# Designing a minibinder against a Shigella alpha-fimbriae chaperone

The target was the alpha-fimbriae chaperone protein from Shigella.

Target sequence: MQLTVSLIWGIVVSVPPQQPIAKLEVNAAQKLVNAGNQRLKILTIAYCKNNSKENCKIQTVNKNIFPGQERNLESISGYDKIVVKYNNWITKDNGEFELAVH

Starting binder sequence: GEFDGKKKGDFAAYVSVKKKYAKKVEKYIEKNKKKFKITKQGEEEDDEDDPNSRLAIAVFKKLADAVAFKIIAKKELKKLLGVKVKIYLDQ

Structure prediction before any mutation:
């Protein structure tokens, strides 16, 4: 394993190499988590029932979610999944994640 | 999407701070570029979670340098400002 090292003011910092990854998850507390290591901008969250695009409730968010940051969801009662549309701040690519909620 | 280049390999630190301290943080980053091996100082942004806060941005070539900045600058900025700051990292 190759490590990267920083020596600043007598402090040594050593970290393993990491690949960039955009990843969102819903954790056990039913919060949206940036489980990757890239800054994302959450554009919209669609709250949907399984197997249906009907009755999706669209939330406009337009807020960043930094790596490790959690964000509360609106009430998920009556919904089975969310579709999170995002923009990747680094790559400028748009994307989406479909995530189960319960 | 970009392949290898997303200025790719660059790392960023975002310092979230109340607007009244933003200039002090901006000057702190500017003065300490060599110390932390900061390669670029990004343009400040509004903090979307708090209308009274801004994000100051420092860019690095190495993840380890960004991590060292988060550790050391968090302590030094607390001394300078008298308040705790939050620092996020990304790549």
């Amino acid at each position: 394993m190759q490590l990267t090292v920083s020596l600043i003011w007598g402090i040594v910092v050593s970290v393993p190499p990491q690949q960039p990854i955009a990843k969102l998850e819903v954790n056990a507390a039913q919060k949206l988590v940036n489980a990757g290591n890239q800054r994302l901008k959450i554009l919209t969250i669609a709250y949907c029932k399984n197997n249906s695009k009907e009755n999706c409730k669209i939330q406009t968010v337009n807020k960043n979610i930094f790596p490790g940051q959690e964000r509360n969801l609106e009430s998920i009662s009556g919904y089975d999944k969310i579709v999170v549309k995002y923009n990747n701040w680094i790559t400028k690519d748009n994307g989406e994640f479909e995530l189960a909620v319960h | 999407g970009e392949f290898d280049g997303k200025k790719k390999g660059d790392f960023a630190a975002y310092v979230s701070v109340k607007k009244k301290y933003a200039k002090k943080v901006e000057k702190y980053i500017e003065k300490n570029k060599k110390k932390f091996k900061i390669t670029k100082q990004g343009e400040e942004e509004d903090d979307e979670d708090d209308p009274n806060s801004r994000l100051a941005i420092a860019v690095f070539k190495k993840l380890a340098d960004a991590v060292a900045f988060k550790i050391i600058a968090k302590k030094e900025l607390k001394k300078l400002l008298g308040v705790k700051v939050k620092i996020y990292l990304d790549q």

All structures and changes in binding described here were computed by a model, and none was observed in an experiment.

## The binder's loops and second helix

The first variant carried p.Gly5Ala, at a binder loop position with no stable contact to the target. Predicted binding was essentially unchanged, so the starting design remained the parent sequence, the one on which new mutations were made. Alanine found no lasting partner either.

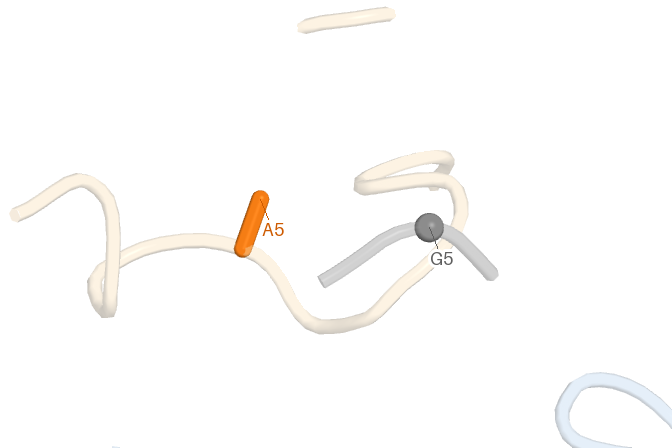
Close-up of p.Gly5Ala, with the old binder laid onto the new pose, the old residue gray and the new one orange; target residues, blue in close-ups, are too distant to appear here. In every panel, a dashed line is a polar contact in that particular model; only those that persist from model to model count as bonds in the text.

The mutation p.Glu48Lys reversed a charge in the binder's acidic loop. Glu48 had rested against target Lys63 and hydrogen-bonded to target Asn64, including its backbone. The variant came out behind in the prediction and could not be placed reliably on the target. A lysine side chain cannot accept hydrogen bonds as glutamate does, and it may also have been repelled by target Lys63.

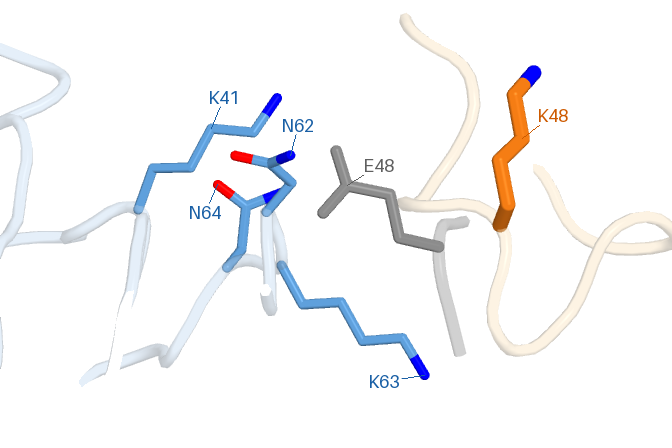
The p.Glu48Lys variant laid onto the earlier pose, with target Lys41, Asn62, Lys63 and Asn64.

In the binder's second helix, p.Ile72Ser replaced a side chain that lay against target Ile8 and Ile11. Predicted binding was weaker, and the binding arrangement became uncertain. Small, polar serine probably could not cover this hydrophobic patch as isoleucine had.

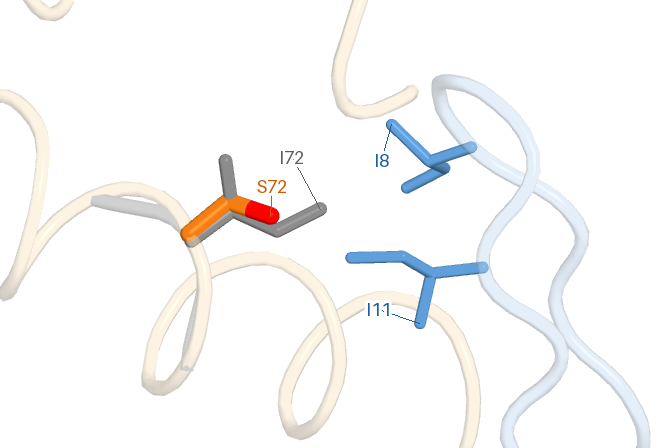
The p.Ile72Ser variant laid onto the earlier pose, beside target Ile8 and Ile11.

Near the start of that helix, p.Ala64Asn altered a residue nestled against target Thr4, Val5 and Ser6. The change was computed to be unfavorable. No dependable model of the complex emerged, but a spot that suited a methyl group may have been too tight for a polar amide.

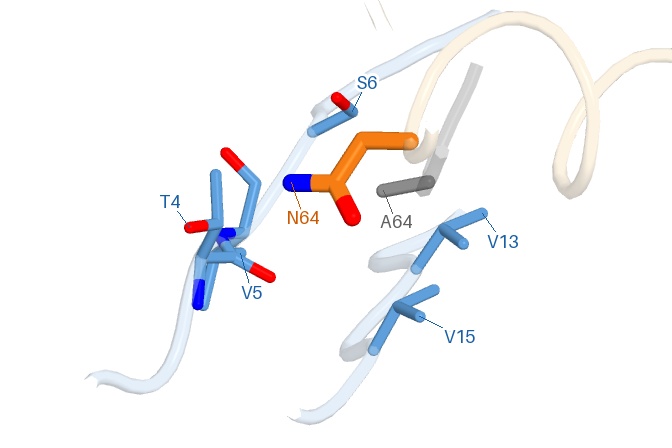
Close-up of p.Ala64Asn with target Thr4, Val5, Ser6, Val13 and Val15.

The mutation p.Gly1Tyr put an aromatic ring at the binder's N-terminus, where glycine had no regular partner. It came out level in the prediction and was not kept. Binder Tyr14 gained a hydrogen bond to target Arg39, but the new tyrosine never settled on the target, which likely explained why its extra surface made little difference.

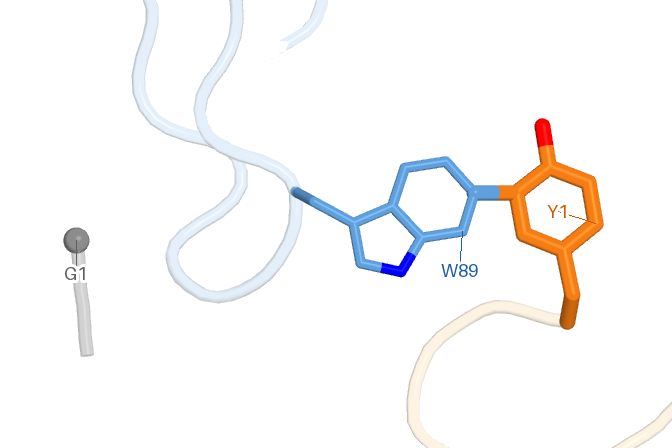
Close-up of p.Gly1Tyr and target Trp89, with the old binder laid onto the new pose.

Back in the second helix, p.Ala68Trp enlarged a residue that touched target Val13. This variant fell behind the parent sequence in the prediction, with no trustworthy placement on the target. The bulky indole may have kept the helix from approaching closely, since even a hydrophobic side chain needs room beside a hydrophobic partner.

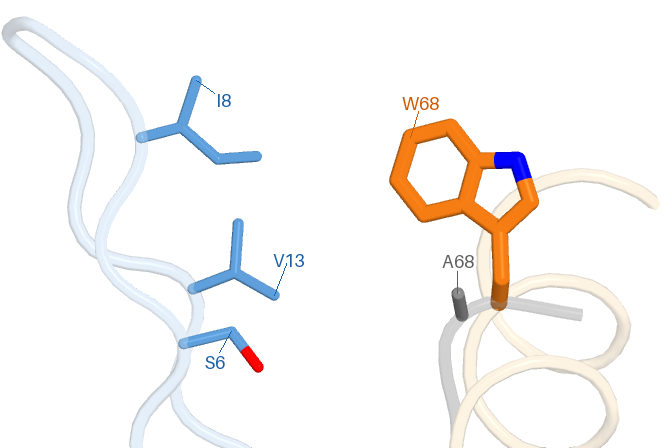
Close-up of p.Ala68Trp with target Ser6, Ile8 and Val13.

## The binder's first strand and C-terminus

The mutation p.Ser16Val changed a residue in the binder's first strand that had no persistent target contact. Predicted binding was stronger, and the variant became the parent sequence. Valine made no steady contact either, so the interface offered no direct explanation. Its β-branched side chain suits strands, and it may have steadied the binder's sheet.

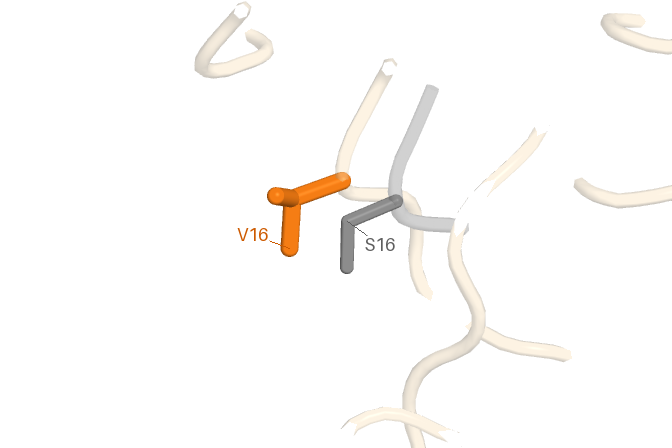
Close-up of p.Ser16Val, with no target residue near enough to draw.

At the binder's C-terminus, p.Gln91Met replaced a glutamine that leaned on target Asn37 and shared a backbone-to-backbone hydrogen bond with it. The mutation was computed to be favorable and was carried forward alongside p.Ser16Val. Methionine preserved those interactions and also lay along target Gln18, Gln19 and Pro20. Its flexible, nonpolar side chain plausibly suited the proline ring and the methylene groups of the glutamines, a reminder that polar residues also offer carbon surface for packing.

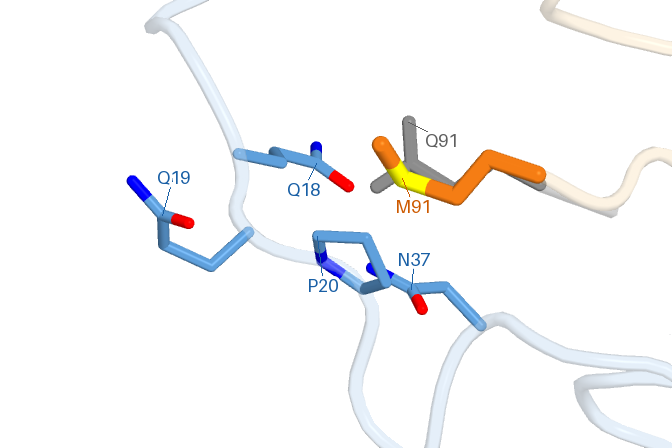
Close-up of p.Gln91Met with target Gln18, Gln19, Pro20 and Asn37.

In the first strand, p.Tyr14His exchanged one ring for another where tyrosine had contacted target Arg39 and Phe66. The variant came out ahead in the prediction, and the mutation joined the parent sequence. The binder shifted, with His14 keeping the old partners and also reaching target Trp89. Binder Lys6 and Ala12 met that tryptophan too, and binder Glu2 formed a salt bridge with target Lys92.

In exchange, binder Glu45 lost its salt bridge to target Arg39, while binder Glu48 let go of target Lys63 and the backbone of target Asn64. The smaller ring may have allowed the sheet to settle toward target Trp89, gaining more than those losses cost.

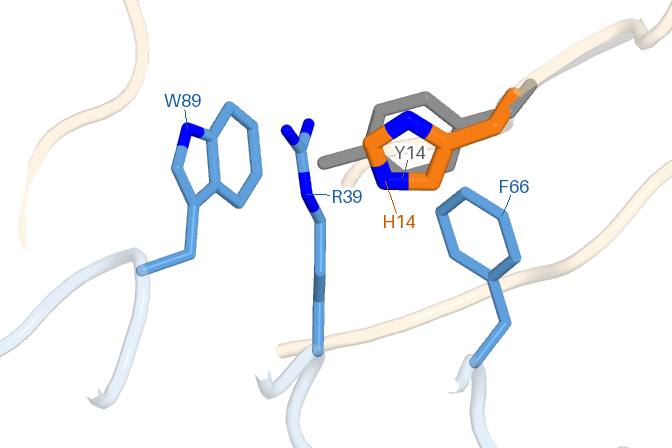
Close-up of p.Tyr14His with target Arg39, Phe66 and Trp89.

## The margins of the interface

The mutation p.Asp46Glu lengthened a side chain in the acidic loop that had only grazed target Asn64. Predicted binding was weaker. The glutamate had no stable partner, and the surrounding contacts rearranged. Binder Glu45 replaced Glu44 in the salt bridge to target Arg39, binder Glu48 regained the backbone of target Asn64, and binder Asp49 paired with target Arg71. Meanwhile, binder Glu2 and Asp47 parted from target Lys92 and Lys63, respectively. With the charge conserved, the loop's geometry was the likely cause.

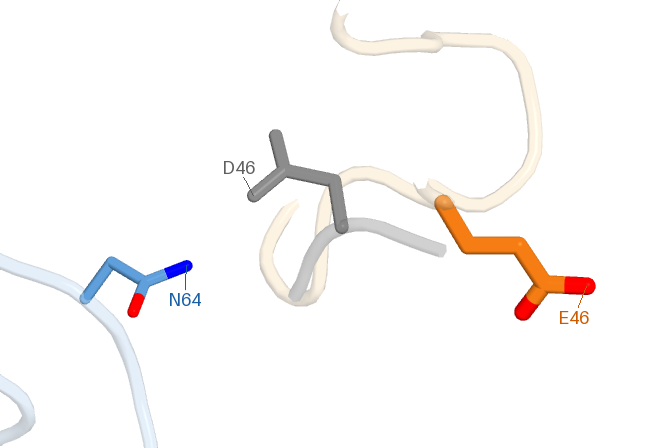
Close-up of p.Asp46Glu with target Asn64.

In another binder loop, p.Val83Glu introduced a charge at a position without consistent target contact. It was computed to be unfavorable. Glu83 did not engage the target. Binder Glu45 and Glu48 recovered their starting contacts, but binder Glu44, Asp47 and Tyr88 lost target Arg39, Lys63 and Gln69, respectively. The effect appeared indirect, perhaps because valine had contributed to the binder's own packing.

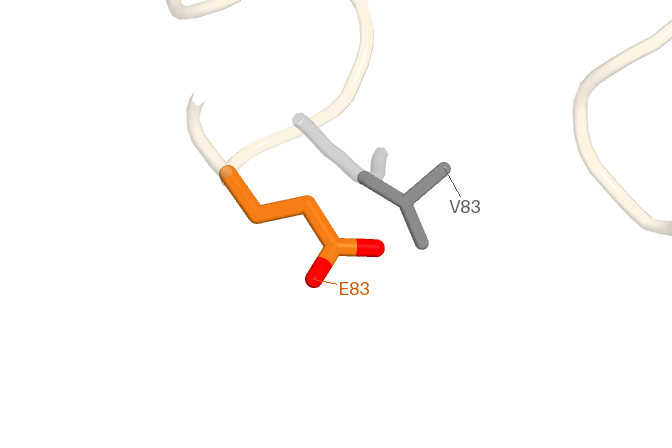
Close-up of p.Val83Glu, with no target residue within drawing range.

Next, p.Gly5Ala was tried on the updated parent sequence, in which Gly5 still had no steady partner. This time it came out behind in the prediction. Alanine brushed target Lys92, whose salt bridge with binder Glu2 disappeared. Binder Glu45 engaged target Arg39 and Trp89, and binder Glu48 met target Lys63, while binder Glu44 and Asp47 lost their contacts. Glycine's flexibility may have mattered only once this loop lay near target Lys92, which would explain why the same mutation had earlier been neutral.

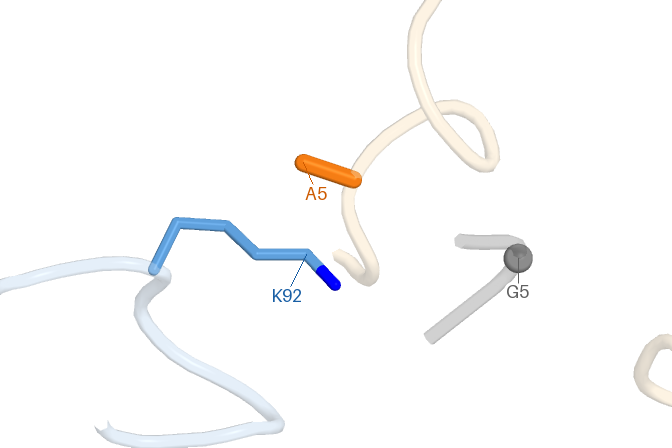
Close-up of p.Gly5Ala and target Lys92, with the old binder laid onto the new pose.

The mutation p.Ile71Ala trimmed a residue in the second helix that made no sustained contact with the target. Predicted binding was much weaker. Alanine made no such contact either, but the binder moved. Its Leu63 left target Val15, its Glu44 and Asp47 contacts were lost, and its Glu45 and Asp49 formed salt bridges with target Arg39 and Arg71, respectively. Isoleucine may have braced the helix within the binder, although the interface contacts alone could not establish that.

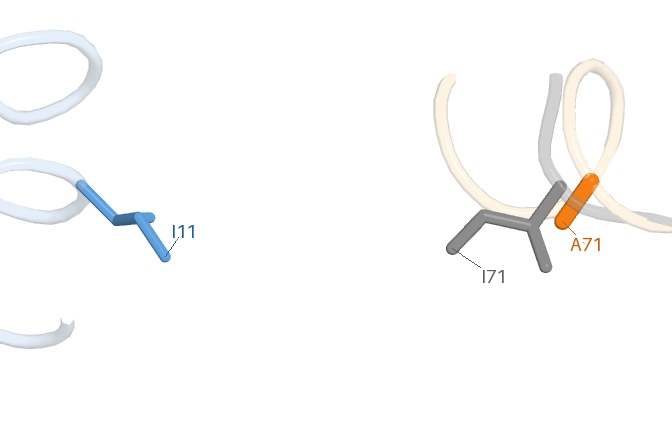
Close-up of p.Ile71Ala with target Ile11.

## The surfaces around target Asn37, Lys63 and Phe66

With p.Met91Arg, a charged side chain replaced the binder methionine that touched target Gln18, Gln19, Pro20 and Asn37 and hydrogen-bonded to the Asn37 backbone. The variant came out far behind in the prediction, and its position on the target was unresolved. Arginine could in principle have kept the backbone bond, so the side chain was the likelier problem. This site seemed to accept neutral glutamine, prefer nonpolar methionine and accommodate a bulky positive group poorly.

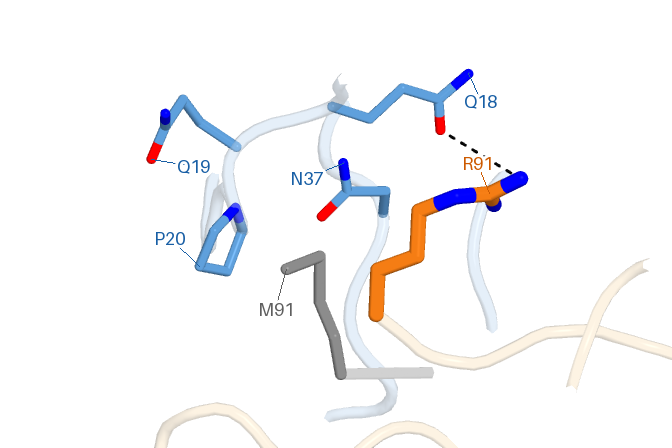
Close-up of p.Met91Arg with target Gln18, Gln19, Pro20 and Asn37.

The mutation p.Asp49Lys reversed the charge of a binder loop residue that only skimmed target Lys63 in the parent sequence. It was computed to be strongly unfavorable, and no reliable complex was obtained. Asp49 had paired with target Arg71 in the starting design, so the loop probably faced a positive region that repelled lysine. Charges act at a distance, and a light contact can understate their importance.

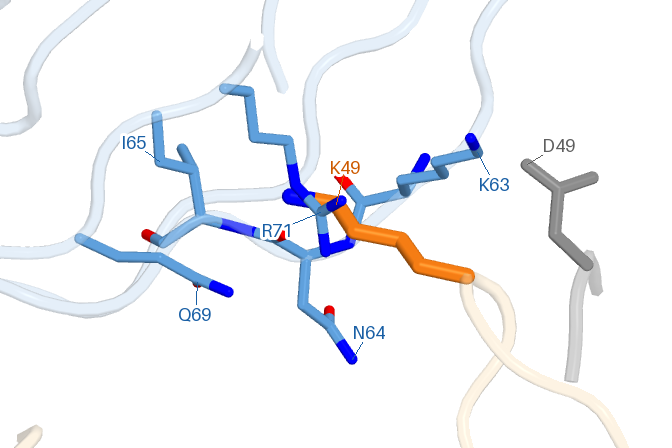
The p.Asp49Lys variant laid onto the earlier pose, with target Lys63, Asn64, Ile65, Gln69 and Arg71.

In the binder's fourth strand, p.Tyr88Arg replaced a ring that sat against target Phe66 and Gln69. Predicted binding was weaker. Arginine retained only target Phe66, and the binder shifted, losing the contacts of its Glu2, Glu44 and Asp47 as its Glu45 and Glu48 resumed their starting ones. Tyrosine's ring probably fitted this surface better than a flexible, charged chain did.

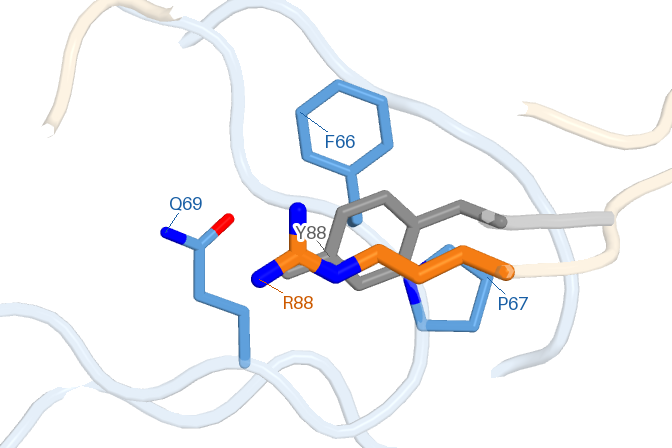
Close-up of p.Tyr88Arg with target Phe66, Pro67 and Gln69.

## The interface as a whole

The best design was p.Tyr14His + p.Ser16Val + p.Gln91Met. It came out far ahead of the starting design in the prediction, and its interface was modelled with confidence.

Final binder sequence: GEFDGKKKGDFAAHVVVKKKYAKKVEKYIEKNKKKFKITKQGEEEDDEDDPNSRLAIAVFKKLADAVAFKIIAKKELKKLLGVKVKIYLDM

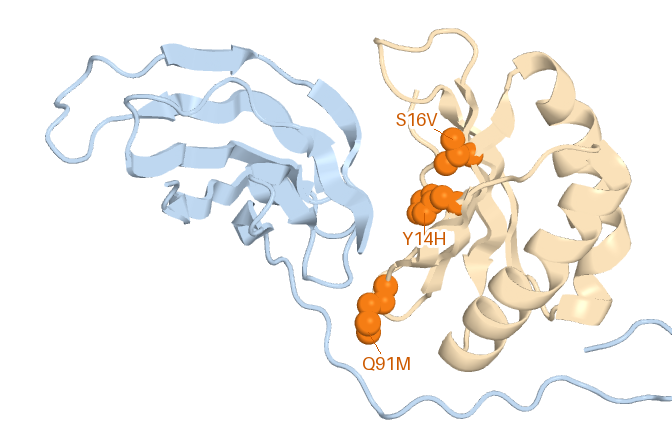
The whole final complex, with the target pale blue, the binder pale orange and the side chains that differ from the start as orange spheres.

The predictions favored a binder that covered target Phe66 and Trp89. A compact histidine at binder position 14 touched both, as well as target Arg39. Binder Leu55 and aromatic Tyr88 joined it at target Phe66, and binder Lys6, Ala12 and Asp90 at target Trp89. Binder position 91 did best with flexible, nonpolar methionine beside target Gln18 to Pro20 and Asn37.

Along the second helix, binder Leu63, Ala64, Val67 and Ile72 met hydrophobic target Ile11, Val13 and Val15. Here the predictions preferred small side chains at binder positions 64 and 68 and large hydrophobic ones at 71 and 72. They also favored binder Val16 and Val83, perhaps as internal support, and Gly5 in the final arrangement.

Acidic binder residues complemented the target's positive charges: Glu2 met target Lys92, Glu44 met target Arg39, and Asp47 met target Lys63. The predictions argued against lysine at binder positions 48 and 49, a longer acid at 46, arginine at 88 or 91, and any crowding or thinning of the helix at the positions tested.